# Minibinder variants against a Campylobacter DUF91 domain-containing protein

Target, a DUF91 domain-containing protein from Campylobacter (possibly one domain of it): MEQFIDENKRYNKILVCENKVKLTLGCNGREFYKILIDTKDTSKLKNEIARCDYVIATTDLEGIIIYVELKGGDLQKAFDQILNTHNFLNEKFSKRYIAIAYTGTPEASSILQRNTIRFKKRSFQRPFTSTKALMLKYDLETQEISK

Starting minibinder, 68 residues: SLVETPEFEKLPLLRRLAAIHAAYFEEFERAAAGLGGEERERLRRETERRSDQAIAEEMERERRRQQQ

Here is the predicted structure of the unmutated complex.
């Protein structure tokens, strides 16, 4: 797999930014791709919204994948789209993570709890979520993603 | 380019997407040789748009394959 040469450098930091919401990943020397995944949800049906979905994945395409949604509002839709993307990719990464930036709602805690269980059944790690910027890092010793 | 080989169609989806992106930006590096500043950045943005469109088309082809 060839490396990307764009501004999403894989050695220090990857930045994803959408509508003033941002996520950074400190790569700590590990090589990652940032791949724009555009799910086909531009339907004219109510509740279908086109949006930019990203994955950040180790360049071996075997170690780590992070599903990223930088949503301006609907936390449940973010989880639904991540699941759709995961099913679509049919990938075999060893560690799967979710990172969502969302607008806070009174229901957020229950939505997070249900979806943590839902995604754990599919071998995902506990989701990273924030109503502000997300600051993640790759840990060389554990080979895991953390805040 | 891996995109132009018979083996491309056998790759897992994420490898196909990465290969498409790489092919576009290898062409960019060749086409941008000798360009500076604003002209180079304009070409980079256009290449990114073309790459994004090609990736979207490949995603749609995969969606159709999975539904057959």
């Amino acid at each position: 797999m060839e490396q990307f040469i764009d501004e999403n450098k894989r050695y220090n930091k990857i930045l994803v930014c959408e509508n003033k919401v941002k996520l950074t990943l400190g790569c700590n020397g590990r090589e990652f791709y940032k791949i724009l995944i555009d799910t086909k949800d531009t339907s004219k049906l109510k509740n279908e919204i086109a949006r930019c979905d990203y994955v950040i994945a180790t360049t071996d395409l075997e170690g780590i994948i992070i599903y990223v949604e930088l949503k301006g509002g609907d936390l449940q839709k973010a989880f639904d789209q991540i699941l759709n993307t995961h099913n679509f990719l049919n990938e075999k990464f060893s560690k799967r993570y979710i990172a969502i930036a969302y607008t806070g709602t009174p229901e957020a805690s229950s939505i997070l709890q249900r979806n943590t269980i839902r995604f754990k059944k599919r071998s995902f790690q506990r989701p990273f979520t924030s109503t502000k910027a997300l600051m993640l890092k790759y840990d060389l010793e554990t080979q895991e993603i953390s805040k | 380019s891996l995109v132009e080989t018979p083996e491309f169609e056998k790759l897992p989806l994420l490898r196909r997407l990465a290969a498409i992106h790489a092919a576009y930006f290898e062409e960019f590096e060749r086409a941008a040789a000798g360009l500076g500043g604003e002209e180079r950045e304009r070409l980079r943005r256009e290449t990114e748009r073309r790459s994004d469109q090609a990736i979207a088309e490949e995603m749609e082809r995969e969606r159709r394959r999975q539904q057959q």

The site combines target strand residues Y33, I35 and L36, helix residues F88 and L89, and nearby loops. In binder helix 2, L13, L14, R15, L17 and A18 cover a largely hydrophobic surface made of target Y33, I35, L61, F88, L89 and F93. In binder helix 3, M59, E62, R63 and Q66 gather around target F88, while R44 forms a salt bridge with target E7.

All structures and effects on binding are computed estimates, untested by experiment. Each design makes a substitution in the template, meaning the best binder so far, and is compared with it.

1. The predicted outcome of R15->L for engagement of the target is a loss. In the template, this helix 2 arginine lies against target L61. Leucine might seem a natural partner for another leucine, but the variant cannot be placed reliably on the target, so there are no new contacts to explain the result. R15 stays.

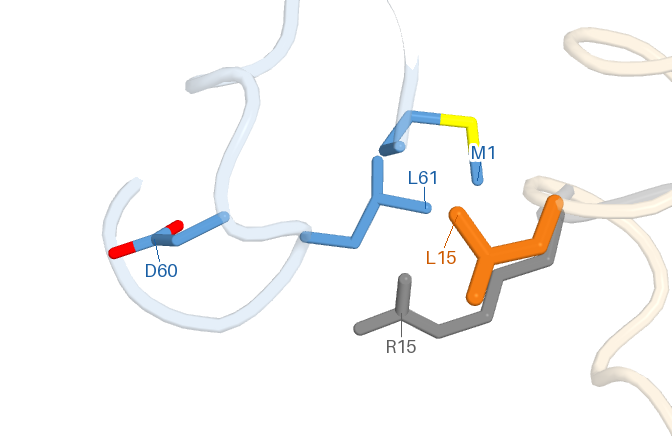
R15->L laid onto the template's pose near target M1, D60 and L61, with the old side chain gray, the new one orange and target residues blue. Throughout, dashed lines are the polar contacts of just the one model drawn; the text goes by what most predictions agree on, which may be fewer bonds.

2. The A18->G variant's modeled grip on the target is looser than before. The alanine methyl group on helix 2 rests against target Y33, whereas the glycine variant has no dependable binding arrangement. Glycine removes that methyl and also makes a helix more flexible, and either effect could contribute. The template keeps its alanine.

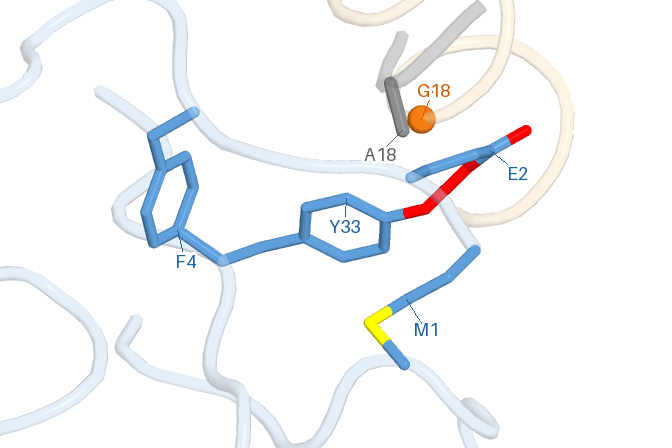
A18->G, with target M1, E2, F4 and Y33.

3. Per the model, binding after A19->M moves neither up nor down relative to the template. Binder A19, in helix 2, has no consistent partner on the target. The longer methionine reaches target M1 and the binder shifts, but contact with a chain end, which is often mobile, apparently adds little. The substitution is not kept.

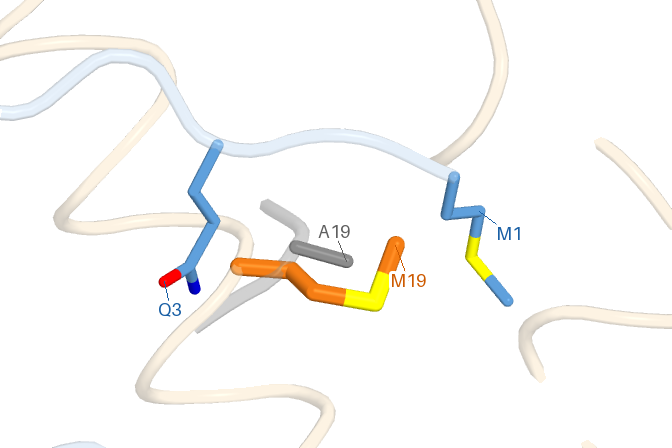
A19->M, with target M1 and Q3.

4. With R15->M, binding to the target drops, per the model. Methionine is long and flexible like the arginine that meets target L61, yet this variant also lacks a trustworthy placement. Both hydrophobic replacements fare worse, which suggests that arginine's charged, polar end matters, although the contact with target L61 does not show why. R15 is retained.

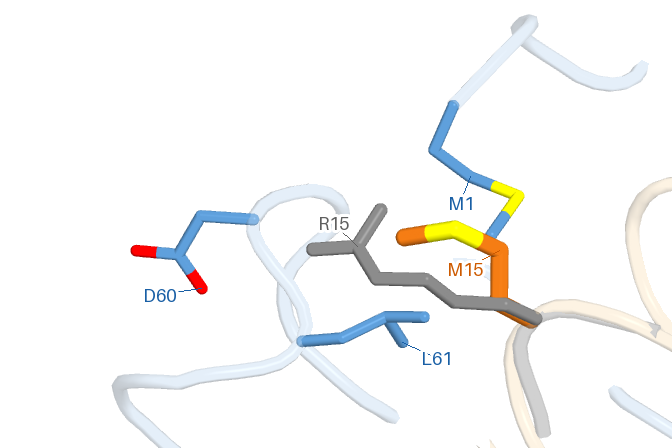
R15->M laid onto the template's pose, with target M1, D60 and L61.

5. Predicted affinity for the target after R63->L is improved. The arginine, late in helix 3, lies against target F88. Leucine keeps that contact and, as the binder repositions, also meets target L45 and E48. A compact nonpolar side chain probably suits the surface around target F88 and L45 better than a long charged one. This design becomes the template.

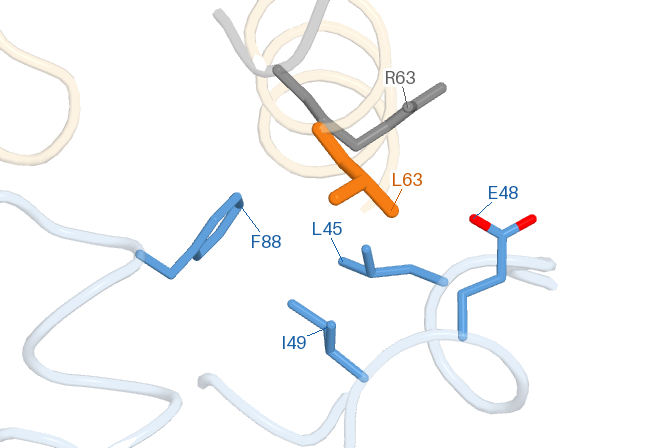
R63->L, with target L45, E48, I49 and F88.

6. Against the target, the A18->V form is predicted to perform better than the template. Alanine touches only target Y33, while valine spans Y33 and L61, plausibly filling a hydrophobic space between them. Elsewhere, binder A56 gains target T42, binder L13 loses target L89, and binder D52 loses target L36. V18 is carried forward alongside L63.

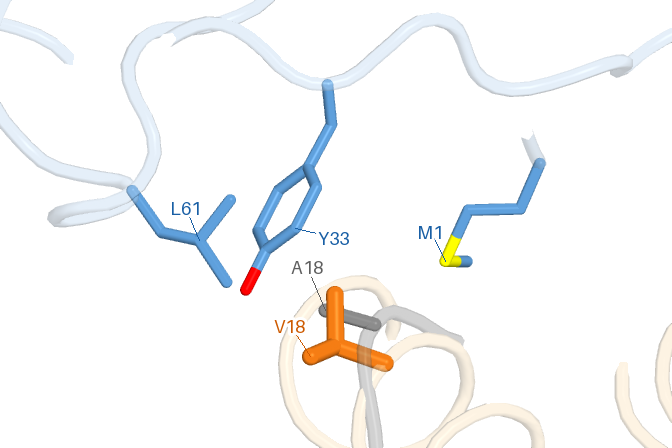
A18->V, with target M1, Y33 and L61.

7. The computed outcome of E62->D is a loss of engagement. The helix 3 glutamate lies along target F88, which aspartate, shorter by a methylene, only grazes. The binder shifts, so that its Q66 also leaves target F88, its H21 leaves target M1, and its R15 loses a salt bridge to target E62. New contacts with target L89 and I49 apparently do not compensate. Since the charge is unchanged, reach is the likely issue. The binder keeps E62.

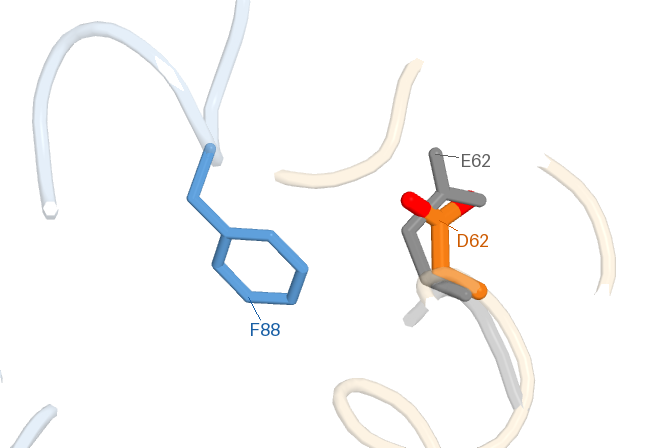
Binder E62->D, with target F88.

8. The A56->L variant's predicted grip is no tighter or looser than before. In helix 3, alanine touches target T42, whereas leucine meets target F4 in a shifted arrangement that separates binder H21 from target M1. The larger side chain seems to exchange contacts without net benefit, and the template stands.

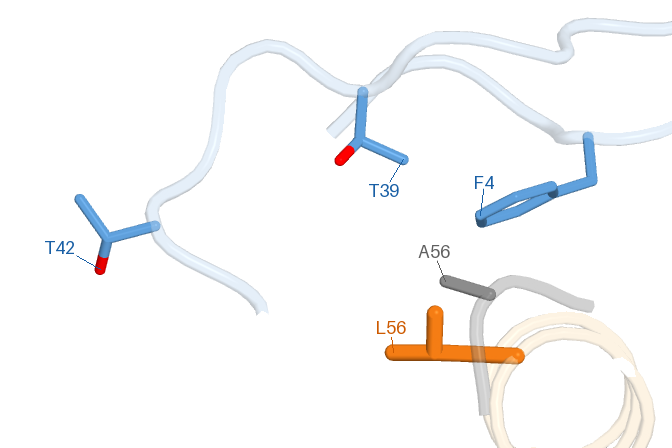
A56->L, with target F4, T39 and T42.

9. Per the model, binding after F28->P moves neither up nor down. Neither residue at this helix 2 position has a steady target contact. Binder L63 gains target I49, while binder A56 loses target T42. Proline usually disrupts a helix, so the neutral result is weak evidence that the real fold would tolerate it. F28 stays.

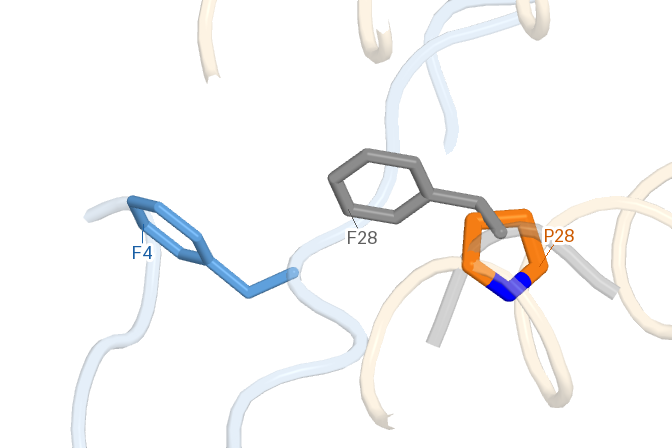
F28->P, with target F4.

10. With V18->L, binding holds steady, per the model. Leucine preserves valine's contacts with target Y33 and L61 and extends to I35. However, binder R15 loses its salt bridge to target E62, and binder H21 loses target M1. Gains and losses may cancel, leaving no advantage in going larger than valine, which remains in the template.

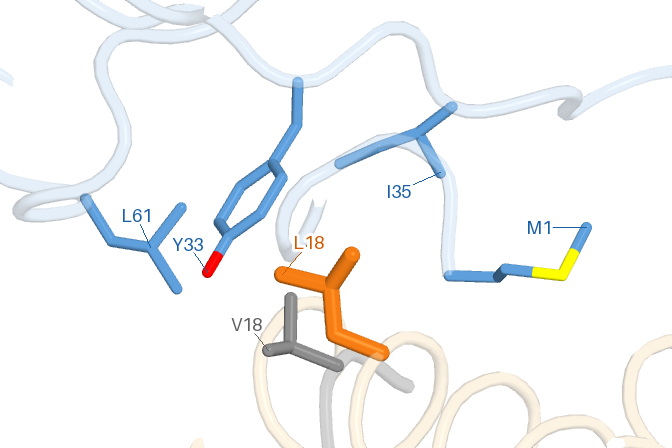
V18->L, with target M1, Y33, I35 and L61.

11. Computed affinity after L14->F is improved. The helix 2 leucine contacts target I35, L89 and F93. Phenylalanine sits among target V55, A57, I65, L89, E91 and F93, and its backbone forms a hydrogen bond with that of target L89. The ring appears to fill this mostly hydrophobic pocket more completely. As the binder resettles, its P12, L13 and H21 gain target N90, L89 and I35, respectively, while its R15 gives up polar bonds to target D60 and E62. This design becomes the template.

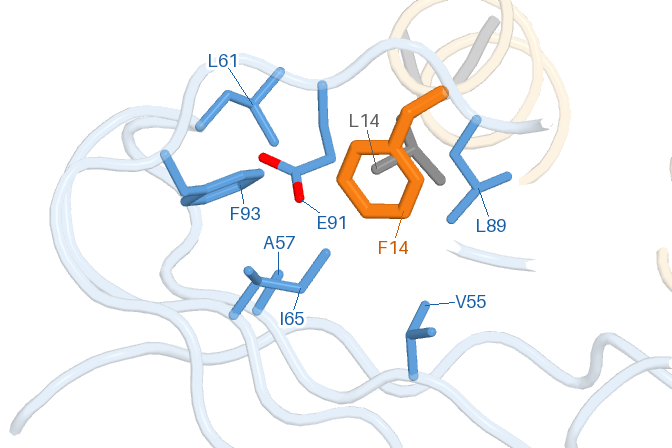
L14->F, with target V55, A57, L61, I65, L89, E91 and F93.

12. The I55->Y form is expected to perform worse than the template. In helix 3, isoleucine only brushes target I35 and L36. Tyrosine reaches target M1, T39 and T42 and hydrogen-bonds to the backbone of L36. The binder moves, however, and despite some gains elsewhere its H21, F25 and D52 lose target I35, N8 and L36, respectively. Accommodating the bulky ring may cost more than its contacts return. I55 is retained.

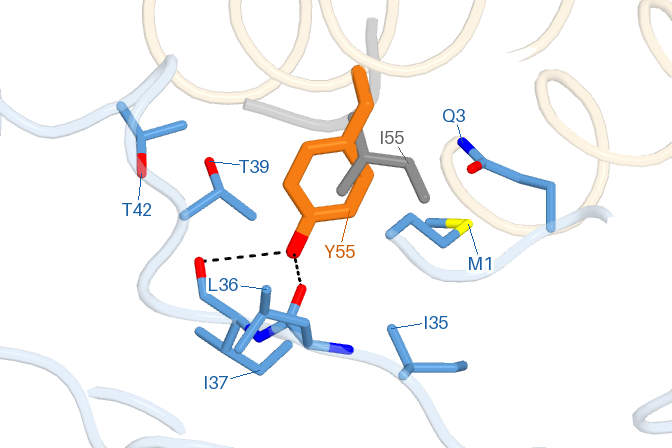
I55->Y, with target M1, Q3, I35, L36, I37, T39 and T42.

13. The predicted outcome of L13->E for engagement is a large loss. Leucine, at the start of helix 2, rests on target F88 and L89, and glutamate holds only L89. Binder P12 also loses target N90, and binder M59 and L63 both lose target L45. The likely cost is a charged group that prefers water being pressed against a hydrophobic patch. L13 stays.

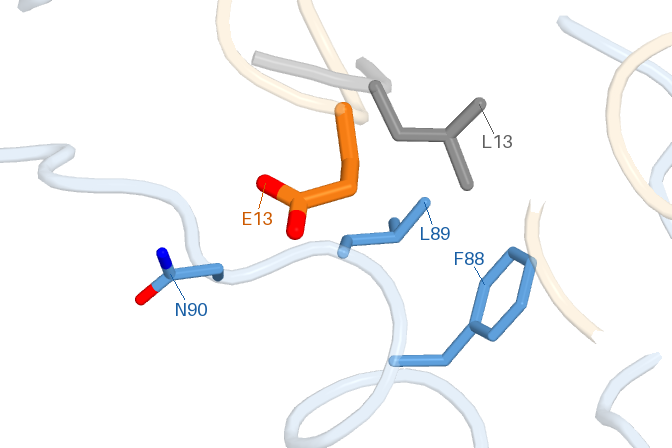
L13->E, with target F88, L89 and N90.

14. The D52->H variant's modeled grip is no tighter or looser than before. Both side chains lie against target L36 from helix 3, and the other contacts are unchanged. This spot seems indifferent to the choice between a small acid and a polar ring. The template keeps D52.

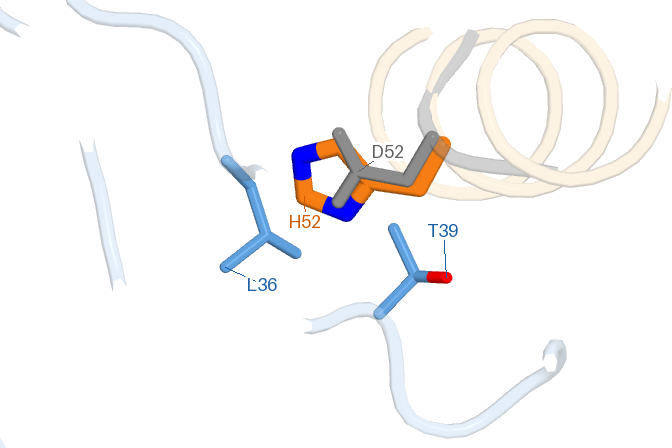
D52->H, with target L36 and T39.

15. Per the model, binding after M59->F moves downward. The helix 3 methionine lies among target I37, L45 and F88, and phenylalanine exchanges L45 for target R51. Binder I55 gains target I35, but binder F25, E62 and L63 lose target N8, F88 and E48, respectively. A flexible chain probably fits here with less disturbance to its neighbors than a rigid ring. M59 is retained.

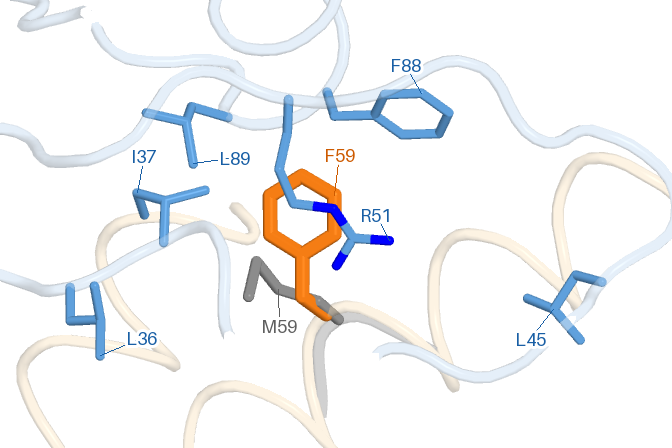
M59->F, with target L36, I37, L45, R51, F88 and L89.

16. With E60->Q, modeled binding holds steady. The helix 3 glutamate touches target L45, which glutamine scarcely reaches. Neither the negative charge nor this contact appears to count for much, and the template is unchanged.

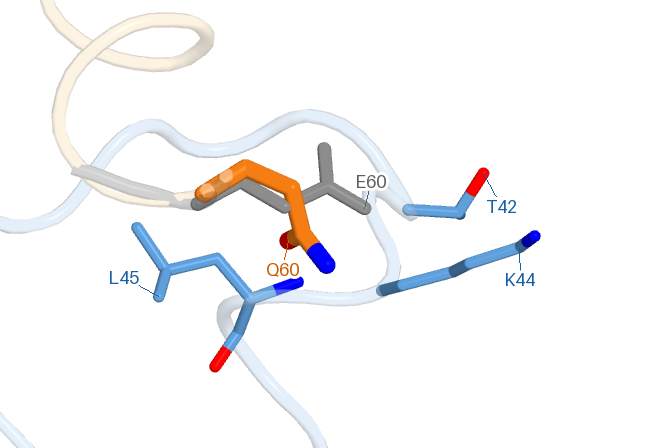
E60->Q, with target T42, K44 and L45.

17. Predicted affinity after H21->Q is improved. The helix 2 histidine lies against target N8, Y33 and I35. Glutamine keeps I35 and forms hydrogen bonds with target N8 and the backbone of target K34, so its flexible amide seems well matched to these polar groups. Binder F14 gains target I35, binder F28 meets target E7, and binder E29 hydrogen-bonds to that residue's backbone, while binder E60 leaves target L45. Q21 is carried forward.

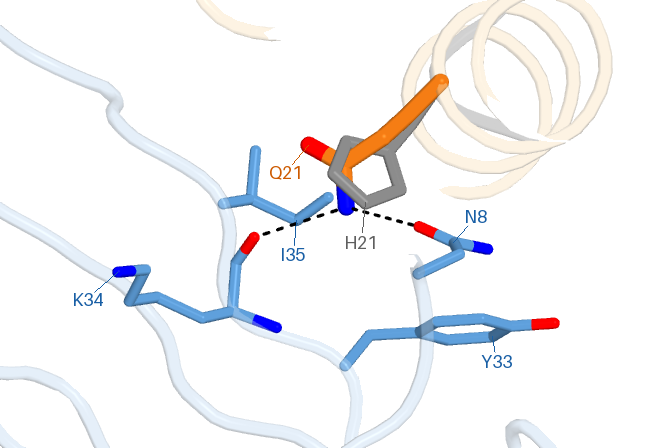
H21->Q, with target N8, Y33, K34 and I35.

18. The Q21->Y form is predicted to perform far worse than the template. Tyrosine touches only target Y33, giving up the hydrogen bonds to target N8 and K34 and the contact with I35. Farther along helix 2, binder F25 loses target E7 and N8, and binder F28 loses target E7. The large ring probably cannot reproduce the amide's bonding geometry and may hold this stretch of helix away from the target. Q21 stays.

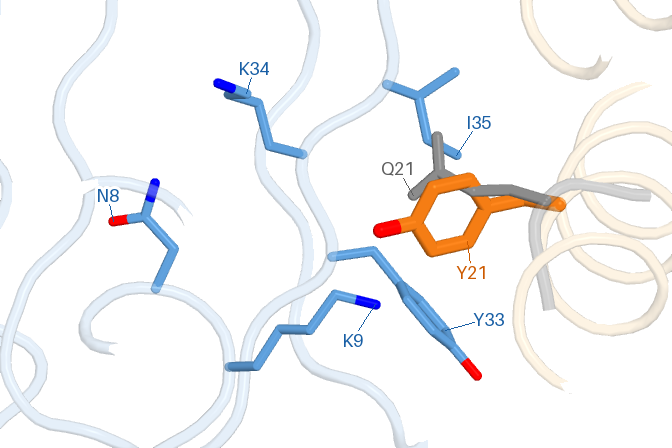
Q21->Y, with target N8, K9, Y33, K34 and I35.

The best overall is design 17, which carries L14->F + A18->V + H21->Q + R63->L. It is predicted to bind far better than the starting minibinder, and its interface is modeled with confidence.

Final sequence: SLVETPEFEKLPLFRRLVAIQAAYFEEFERAAAGLGGEERERLRRETERRSDQAIAEEMERELRRQQQ

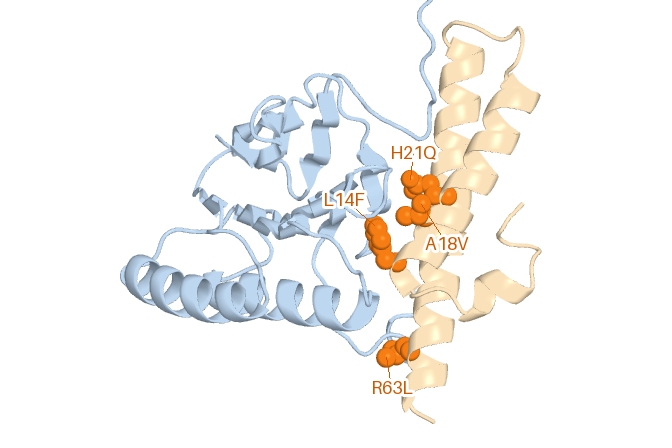
The whole final complex, with the target pale blue, the binder pale orange and the side chains that differ from the start as orange spheres.

The predictions favor a binder whose helix 2 begins with well-fitted hydrophobic side chains: leucine at 13 against target F88 and L89, phenylalanine at 14 in the pocket around target I35, V55, A57, L89 and F93, and valine or leucine at 18 between target Y33 and L61. Beside these, they favor arginine at 15 and glutamine at 21, whose amide bonds to target N8 and the K34 backbone. On helix 3, the favored arrangement surrounds target F88 with flexible M59, full-length E62 and nonpolar L63.

The predictions disfavor a negative charge at binder position 13, leucine or methionine at 15, glycine at 18, a shorter side chain at 62, and large aromatic rings at 21, 55 or 59. The heaviest penalties come from glutamate at 13 and tyrosine at 21. The substitutions tried at binder positions 19, 28, 52, 56 and 60 make little predicted difference.